Reading a designed binder against a bacterial cupin, one variant at a time

The target is a cupin domain-containing protein from bacteria, and the binder is a designed miniprotein of 94 residues.

Target sequence: MAIEIVDVTGLARDVKKRKVIMNTRKMHAWEHYLAEPGDHTDMHCHPGDQTFMVLEGECTMRFPDGGESVMKPGVVALIEGGSFYQLVNTHDGPTVLMGTRTGPNAANQHINHETRENTRAPSDREAKVLGV

Starting binder sequence: MIFIEVDADVTLDASPEELAEKVLEKEGLEENEILYEALKLRWQKIKDKNEEFASVDFDKDGDLDNGDDDGYVFIGIDEDGEIFASIEVNFKLR

Folding the sequences together gives this model.
Amino acid sequence: MAIEIVDVTGLARDVKKRKVIMNTRKMHAWEHYLAEPGDHTDMHCHPGDQTFMVLEGECTMRFPDGGESVMKPGVVALIEGGSFYQLVNTHDGPTVLMGTRTGPNAANQHINHETRENTRAPSDREAKVLGV
Amino acid sequence: MIFIEVDADVTLDASPEELAEKVLEKEGLEENEILYEALKLRWQKIKDKNEEFASVDFDKDGDLDNGDDDGYVFIGIDEDGEIFASIEVNFKLR
Repeated sequence: MAIEIVDVTGLARDVKKRKVIMNTRKMHAWEHYLAEPGDHTDMHCHPGDQTFMVLEGECTMRFPDGGESVMKPGVVALIEGGSFYQLVNTHDGPTVLMGTRTGPNAANQHINHETRENTRAPSDREAKVLGV
Repeated sequence: MIFIEVDADVTLDASPEELAEKVLEKEGLEENEILYEALKLRWQKIKDKNEEFASVDFDKDGDLDNGDDDGYVFIGIDEDGEIFASIEVNFKLR
């Protein structure tokens, strides 16, 4: 309960999909599995601060200005809330990252760069309970 | 996309089964096993940890917190003590 211990890479290899692994009122963590070369996220942002750390493979983080940053195992990125990014699997095989983000998973929001649409907006009632 | 949000019309001592049945009965979803299990699981978590909310994502096969998140259940206790549930899915419920 107060201490949770997870074999993130073992879990990722078994599940082969993104999965939330830790979830509290103040933060959540997930493993992010990019199965195939070229698999990618949308260019998007979240309101909360987050980190990504590459555990296996290689991930390239892309930015709206065309900039890129290559992340190899052990590399971690801090993404402050409101900063847009895209993750791309640039490994010849699967890439596994661990992410952490402020707030519970239920409070996560997903804002698309091009449309600025929030595709995971909480309802008014949910937002009040969550404090967002 | 289907979004449902309802008062559970139960008290804090309701069992997970009672809450899940009540919520699904209000929406005609009594036969949906995925939602039934998700609602039970999250109300049990609220009760066990004495929290004000809990949620879980699931795919259309019922696998929880999976990257193919096709659905979502949220249970909350608002400031007035009212217990409510929100359900969001991107697939056919019936």

Every structure and every change in binding described here is computed, reflecting how a prediction model judges each variant's interface, and none of it has been measured.

The model says Glu5Ala + Asp65Glu + Asp78Ser sharply weakens the interface with the target. In the parent sequence, Glu5 on strand 1 hydrogen-bonds to the target's Ser123 and packs against its Arg125, while Asp78 on strand 3 forms a salt bridge with that same arginine. Asp65, in a loop, pairs backbone to backbone with the target's Val20. With all three changed, the model finds no placement it trusts. Losing two negative charges near Arg125 probably hurts, though the three substitutions can't be separated. The parent sequence stays.

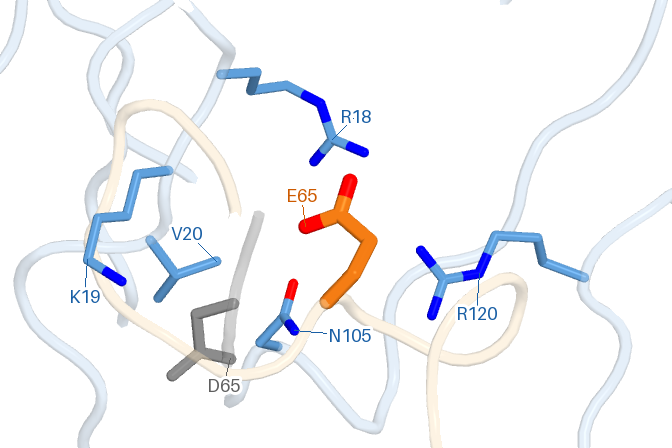
Close-up of Asp65Glu laid onto the earlier design's pose, with the old side chain gray, the new one orange, and the target's Arg18, Lys19, Val20, Asn105 and Arg120 blue. Here and below, any dashes link polar atoms that lie close in one sampled model; the text counts only contacts that most of the models share.

In the Phe53Trp + Glu82Asp variant, recognition of the target is predicted to be poorer than in the parent sequence. Phe53, on strand 2, packs on the target's Pro104, Val129 and Leu130. Trp53 keeps all three and adds Arg25 and Ala106. Residue 82, on strand 4, only grazes the target's Arg125 before and after. The contact list therefore doesn't explain the loss; the larger tryptophan may simply fit less comfortably. The parent sequence stays.

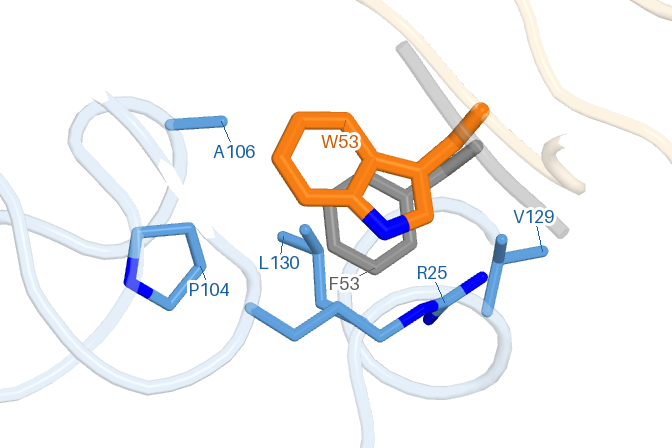
Close-up of Phe53Trp, with the target's Arg25, Pro104, Ala106, Val129 and Leu130.

Next, Glu5Ala + Glu82Asp. Predicted call: binding is greatly reduced. Glu5 again gives up its hydrogen bond to the target's Ser123 and its packing on Arg125, and the model can't place the variant reliably. Alanine has neither the charge nor the polar group to replace them. Glu82Asp also appeared in the previous variant, which kept a defined pose, so suspicion leans toward position 5, without proof. The parent sequence stays.

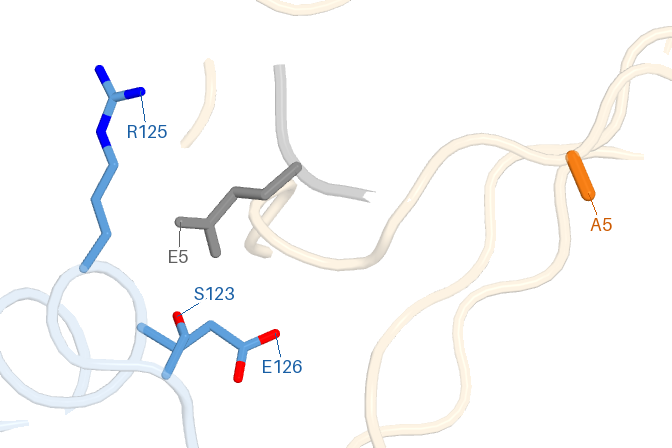
Close-up of Glu5Ala laid onto the earlier design's pose, with the target's Ser123, Arg125 and Glu126.

According to the prediction, the Asn66Leu + Glu82Asp + Phe84Leu variant binds the target far worse than the parent sequence. Phe84, on strand 4, lies against the target's Arg125, Glu126 and Val129. Asn66, in a loop, makes only slight contact with Val15, Lys17 and Arg18. After the change, no dependable pose remains. Leucine is nonpolar like phenylalanine but lacks the flat aromatic ring, which may matter at position 84; the loop substitution could also contribute. The parent sequence stays.

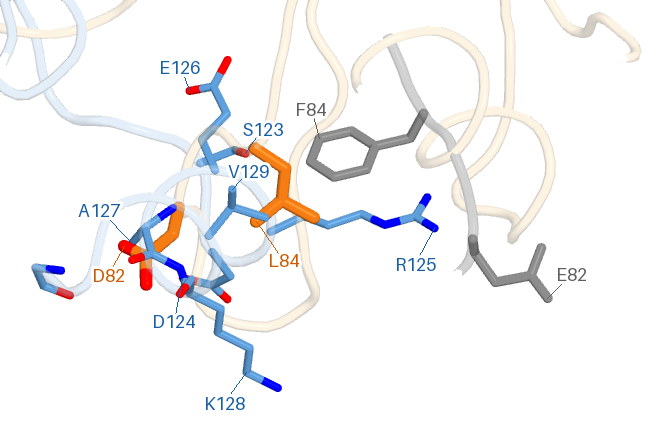
Close-up of Phe84Leu and Glu82Asp laid onto the earlier design's pose, with the target's Ser123, Asp124, Arg125, Glu126, Ala127, Lys128, Val129 and Val132.

If the binder takes on Phe3Lys + Asn66Val + Glu82Lys, its engagement with the target will likely be enhanced. Val66 now packs on the target's Val15, Lys17 and Lys19, where asparagine had only light contact. On strand 1, Phe3 gives up its packing on Ser123, and Lys3 merely brushes Ala121. Residue 82 still grazes Arg125. Elsewhere, Phe53 gains Ala106, while Tyr72 loses a hydrogen bond to Glu126. Nonpolar valine plausibly suits the loop contact, but the gain belongs to the trio. All three substitutions carry forward into the new parent sequence.

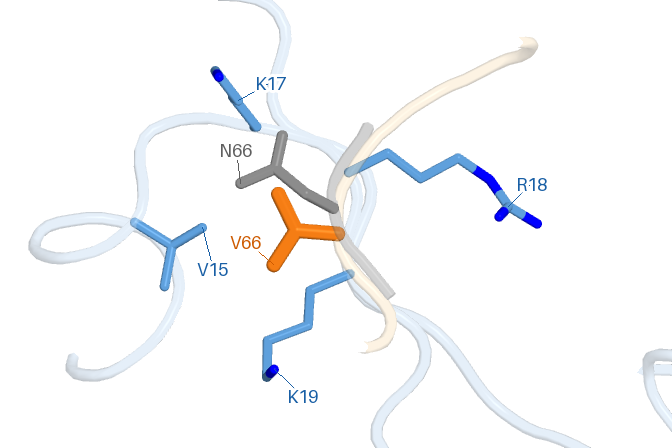
Close-up of Asn66Val, with the target's Val15, Lys17, Arg18 and Lys19.

Introducing Lys49Phe + Val66Ile + Asp68Glu into the binder is predicted to lower its affinity for the target by a wide margin. Residue 49, on helix 2, touches the target's Met1 lightly either way. The loop changes more: Val66 loses its packing on Val15, Lys17 and Lys19, Asp68 loses its packing on Arg18, and neither replacement holds a steady contact. The backbone hydrogen bond from Leu64 to Lys19 also disappears. The longer side chains at 66 and 68 may disturb the loop's fit. The parent sequence stays.

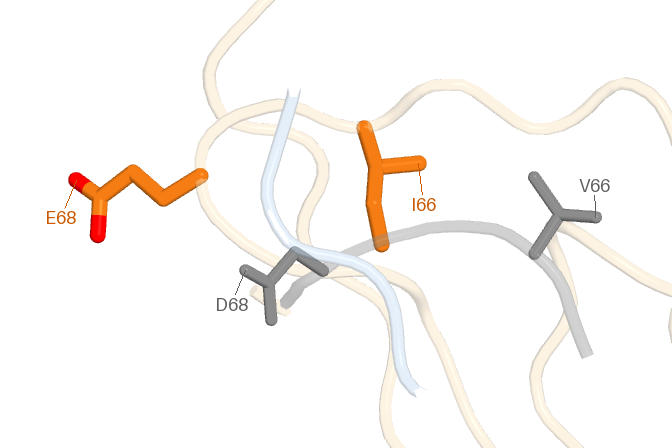
Close-up of Val66Ile and Asp68Glu, with the old binder laid onto the new pose and no target residue close enough to be drawn.

The model says Glu51Lys + Ser55Phe greatly weakens the interface with the target. Loop residue Glu51 packs on the target's Arg25, but Lys51 has no lasting contact, as might be expected when two positive charges meet. On strand 2, Phe55 does pack on Ala106, which Ser55 only grazed, and Lys3 gains a salt bridge with Glu126. Against that, Phe53 loses Ala106, Asp65 loses its packing on Val20, and Val66 loses Val15. New contacts don't guarantee a better prediction. The parent sequence stays.

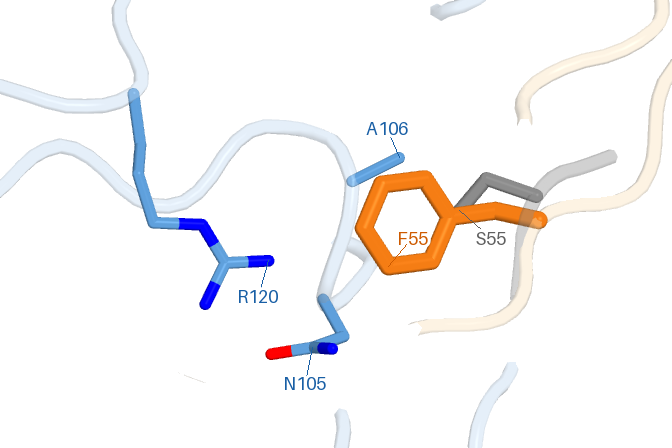
Close-up of Ser55Phe, with the target's Asn105, Ala106 and Arg120.

In the Glu51Pro + Leu64Ala + Phe84Gln variant, recognition of the target is predicted to be far poorer than in the parent sequence. Three separate contacts are altered: Glu51 on the target's Arg25, the backbone hydrogen bond from loop residue Leu64 to Lys19, and Phe84's packing on Arg125, Glu126 and Val129. The model loses its grip on the binding pose. Polar glutamine is a poor stand-in for an aromatic ring, but the blame can't be divided among the three. The parent sequence stays.

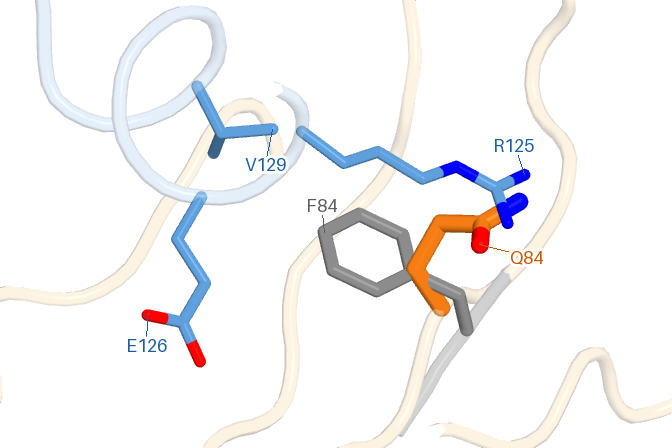
Close-up of Phe84Gln laid onto the earlier design's pose, with the target's Arg125, Glu126 and Val129.

Next, Glu52Asp + Gly67Ile. Predicted call: binding is enhanced. Both residues sit in loops. Asp52 keeps the salt bridge that Glu52 made with the target's Arg25. Ile67 keeps glycine's backbone-to-backbone hydrogen bond with Arg18 and adds packing on Arg18 and Val20. Val66 gives up Val15 and Lys19 in exchange. Glycine has no side chain to pack with, so isoleucine's nonpolar surface is a plausible source of the gain, though the pair was tried only together. Both substitutions join the three already carried, making a new parent sequence.

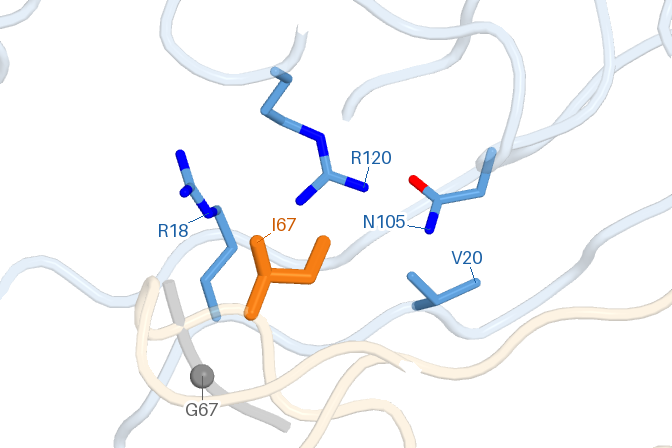
Close-up of Gly67Ile, with the target's Arg18, Val20, Asn105 and Arg120.

According to the prediction, the Asp68Ser + Phe84Pro + Ser86Asp variant binds the target far worse than the parent sequence. Phe84 and Ser86 are neighbors on strand 4: the first packs on the target's Arg125, Glu126 and Val129, and the second hydrogen-bonds to Glu126. Asp68 touches Lys17 only lightly. No trustworthy pose survives. Asp86 would place a negative charge near the target's Glu126, a likely source of repulsion, while Phe84Pro removes the aromatic ring. The parent sequence stays.

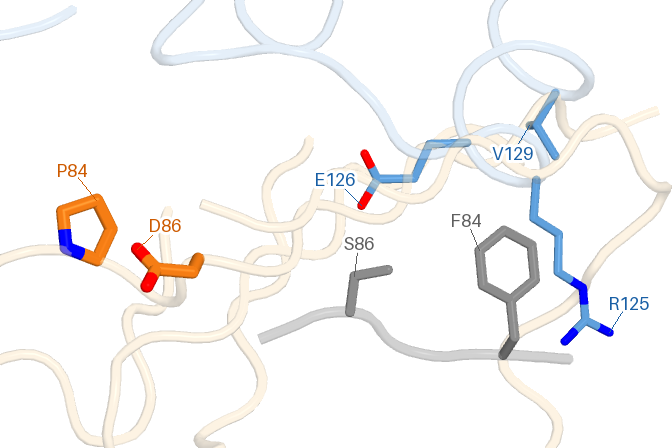
Close-up of Phe84Pro and Ser86Asp laid onto the earlier design's pose, with the target's Arg125, Glu126 and Val129.

If the binder takes on Asp7Val + Asp65Asn + Phe74Tyr, its engagement with the target will likely be badly impaired. Asp7, on strand 1, forms a salt bridge with the target's Arg125, and uncharged valine cannot. Asp65 packs on Lys19 and Val20 and pairs with Val20 through the backbone. Phe74, on strand 3, packs on Ala106, Glu126, Val129 and Leu130. The model offers no firm pose for the variant. The lost charge at position 7 is a reasonable suspect, but not an isolated one. The parent sequence stays.

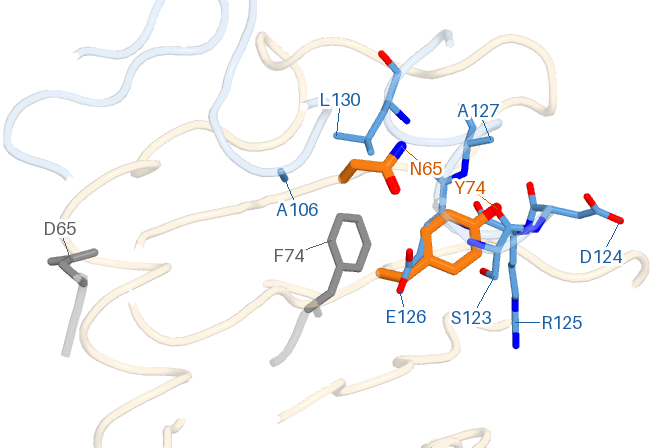
Close-up of Phe74Tyr and Asp65Asn laid onto the earlier design's pose, with the target's Ala106, Ser123, Asp124, Arg125, Glu126, Ala127 and Leu130.

Introducing Asp65Ala + Glu88Arg into the binder is predicted to lower its affinity for the target severely. Asp65 packs on the target's Lys19 and Val20 as well as pairing with Val20's backbone. Glu88, on strand 4, sits near the target's Glu126, a meeting of like charges that arginine might have been expected to ease. Instead, the predicted pose becomes unreliable. The contacts don't settle why. The parent sequence stays.

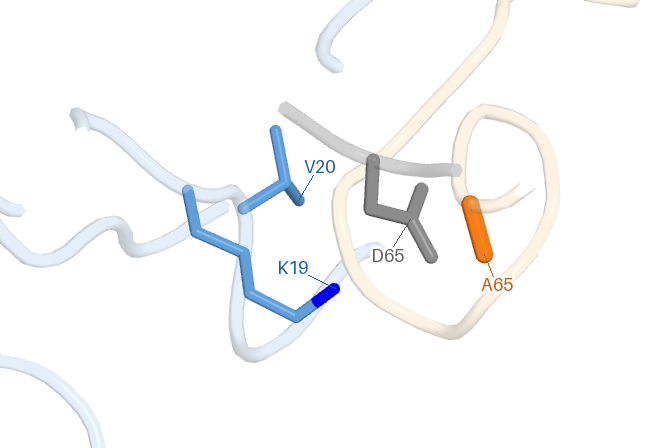
Close-up of Asp65Ala laid onto the earlier design's pose, with the target's Lys19 and Val20.

The model says Glu5Met + Phe74Leu drastically weakens the interface with the target. Glu5 has its hydrogen bond to the target's Ser123 and its packing on Arg125; Phe74 covers Ala106, Glu126, Val129 and Leu130. Neither set of contacts can be confirmed in the variant, which has no convincing pose. Methionine brings no charge to answer Arg125, a likely handicap, but the change at 74 may matter just as much. The parent sequence stays.

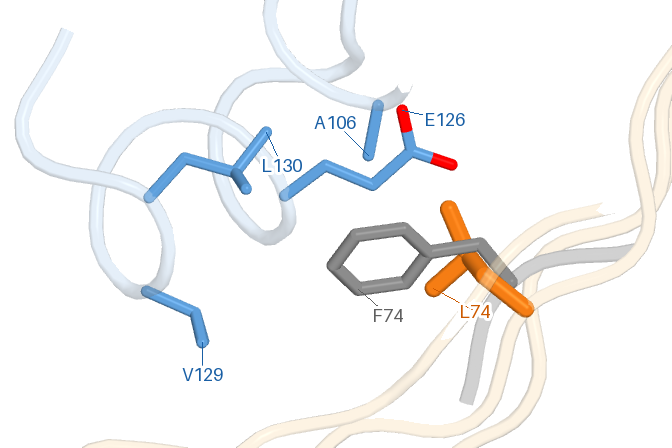
Close-up of Phe74Leu laid onto the earlier design's pose, with the target's Ala106, Glu126, Val129 and Leu130.

In the Ser55Ala + Leu64Ile + Phe84Leu variant, recognition of the target is predicted to be much poorer than in the parent sequence. Ser55 only skims the target's Ala106, Leu64 offers its backbone hydrogen bond to Lys19, and Phe84 packs on Arg125, Glu126 and Val129. The variant leaves the model without a clear binding mode. Loss of the aromatic ring at 84 is again a plausible factor, with two other changes alongside it. The parent sequence stays.

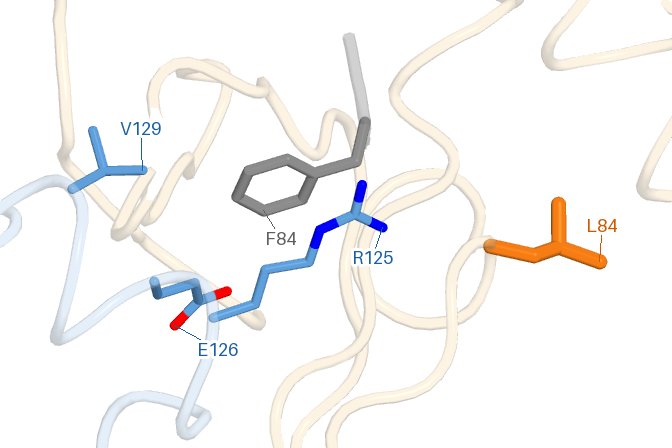
Close-up of Phe84Leu laid onto the earlier design's pose, with the target's Arg125, Glu126 and Val129.

Next, Glu5Tyr + Asp7Tyr. Predicted call: binding is strongly reduced. Both positions lie on strand 1 and face the target's Arg125, Glu5 by packing and Asp7 by a salt bridge; Glu5 also hydrogen-bonds to Ser123. The model can't assign the variant a credible pose. Tyrosine is polar and aromatic but normally uncharged, so two negative charges near an arginine are gone, which probably costs binding. The parent sequence stays.

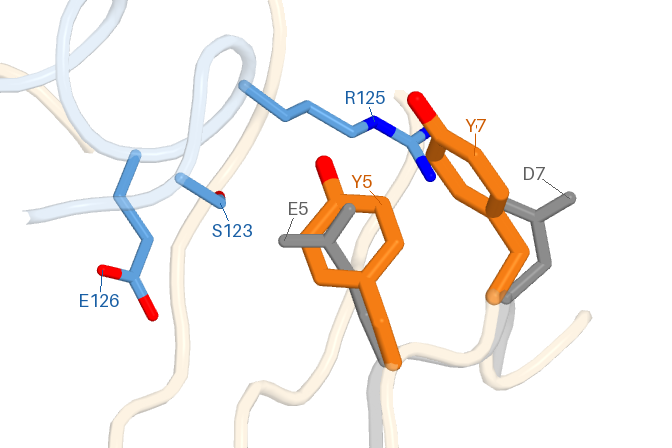
Close-up of Glu5Tyr and Asp7Tyr laid onto the earlier design's pose, with the target's Ser123, Arg125 and Glu126.

According to the prediction, the Asp7Asn + Glu51His variant binds the target far worse than the parent sequence. Each original residue holds a salt bridge to an arginine of the target, Asp7 to Arg125 and Glu51 to Arg25. Asparagine is close to aspartate in size but carries no charge, and histidine has no negative charge either. No secure pose results, which suggests that charge matters here beyond shape. The parent sequence stays.

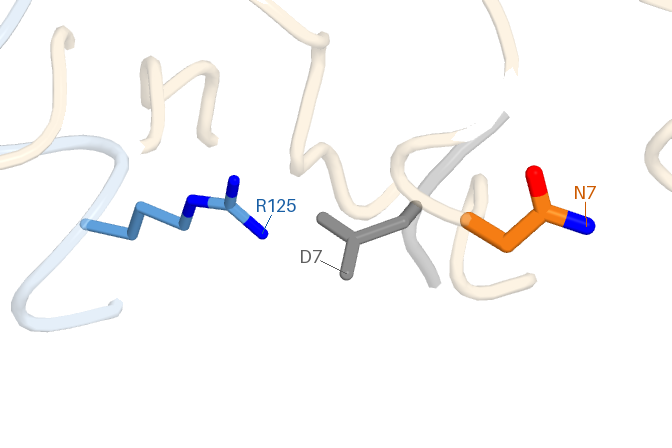
Close-up of Asp7Asn laid onto the earlier design's pose, with the target's Arg125.

If the binder takes on Asp65Thr + Phe74Met + Asp78Glu, its engagement with the target will likely be severely impaired. Asp65 loses its confirmed contacts with the target's Lys19 and Val20, Phe74 those with Ala106, Glu126, Val129 and Leu130, and Asp78 its salt bridge with Arg125. The pose can't be trusted. Glutamate keeps the negative charge at 78, so charge alone doesn't explain the result; methionine's lack of a ring at 74 may contribute. The parent sequence stays.

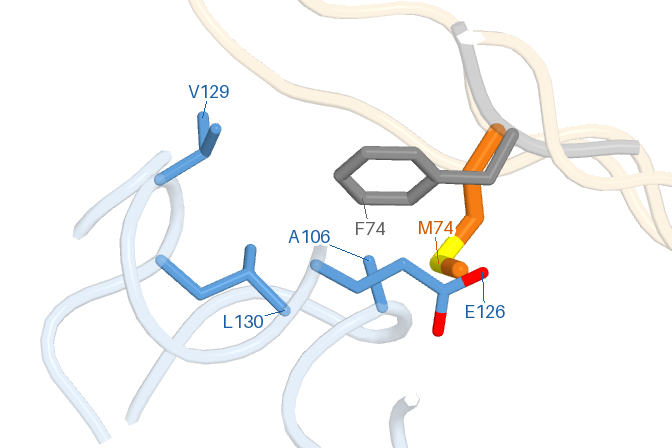
Close-up of Phe74Met laid onto the earlier design's pose, with the target's Ala106, Glu126, Val129 and Leu130.

The best design overall is therefore the one carrying Phe3Lys, Glu52Asp, Asn66Val, Gly67Ile and Glu82Lys, predicted to bind far better than the starting sequence.

Final binder sequence: MIKIEVDADVTLDASPEELAEKVLEKEGLEENEILYEALKLRWQKIKDKNEDFASVDFDKDGDLDVIDDDGYVFIGIDEDGKIFASIEVNFKLR

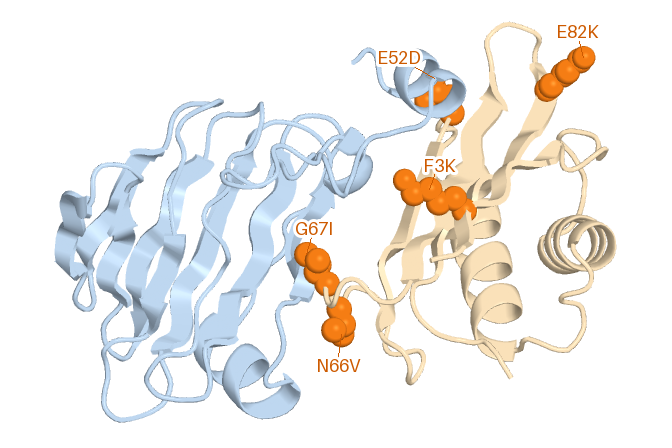
The whole final complex, with the target pale blue, the binder pale orange, and the side chains that differ from the start shown as orange spheres.

What does this target want from a binder? The predictions favor negative charge opposite its arginines. Glu5, Asp7 and Asp78 gather around Arg125, Glu51 and Asp52 face Arg25, and Asp57 meets Arg120. Every variant that removed the charge at 5, 7 or 51 fell far behind, though always in company with other changes. At 52, aspartate serves in the best design.

The predictions also favor phenylalanine at 53, 74 and 84, against a patch that includes the target's Ala106, Val129 and Leu130. Leucine, glutamine and proline at 84, and tyrosine, leucine and methionine at 74, all appeared in variants that did far worse. Tryptophan at 53 did worse despite broader contact.

In the loop, Leu64, Asp65 and Ile67 pair through their backbones with the target's Lys19, Val20 and Arg18. Valine at 66 and isoleucine at 67 came in with the two improvements, so modest nonpolar side chains look welcome there. Asp65 is best left alone: four different replacements accompanied large losses, for reasons the contacts leave open. Near the target's Glu126, keeping Ser86 looks safer than adding another negative charge.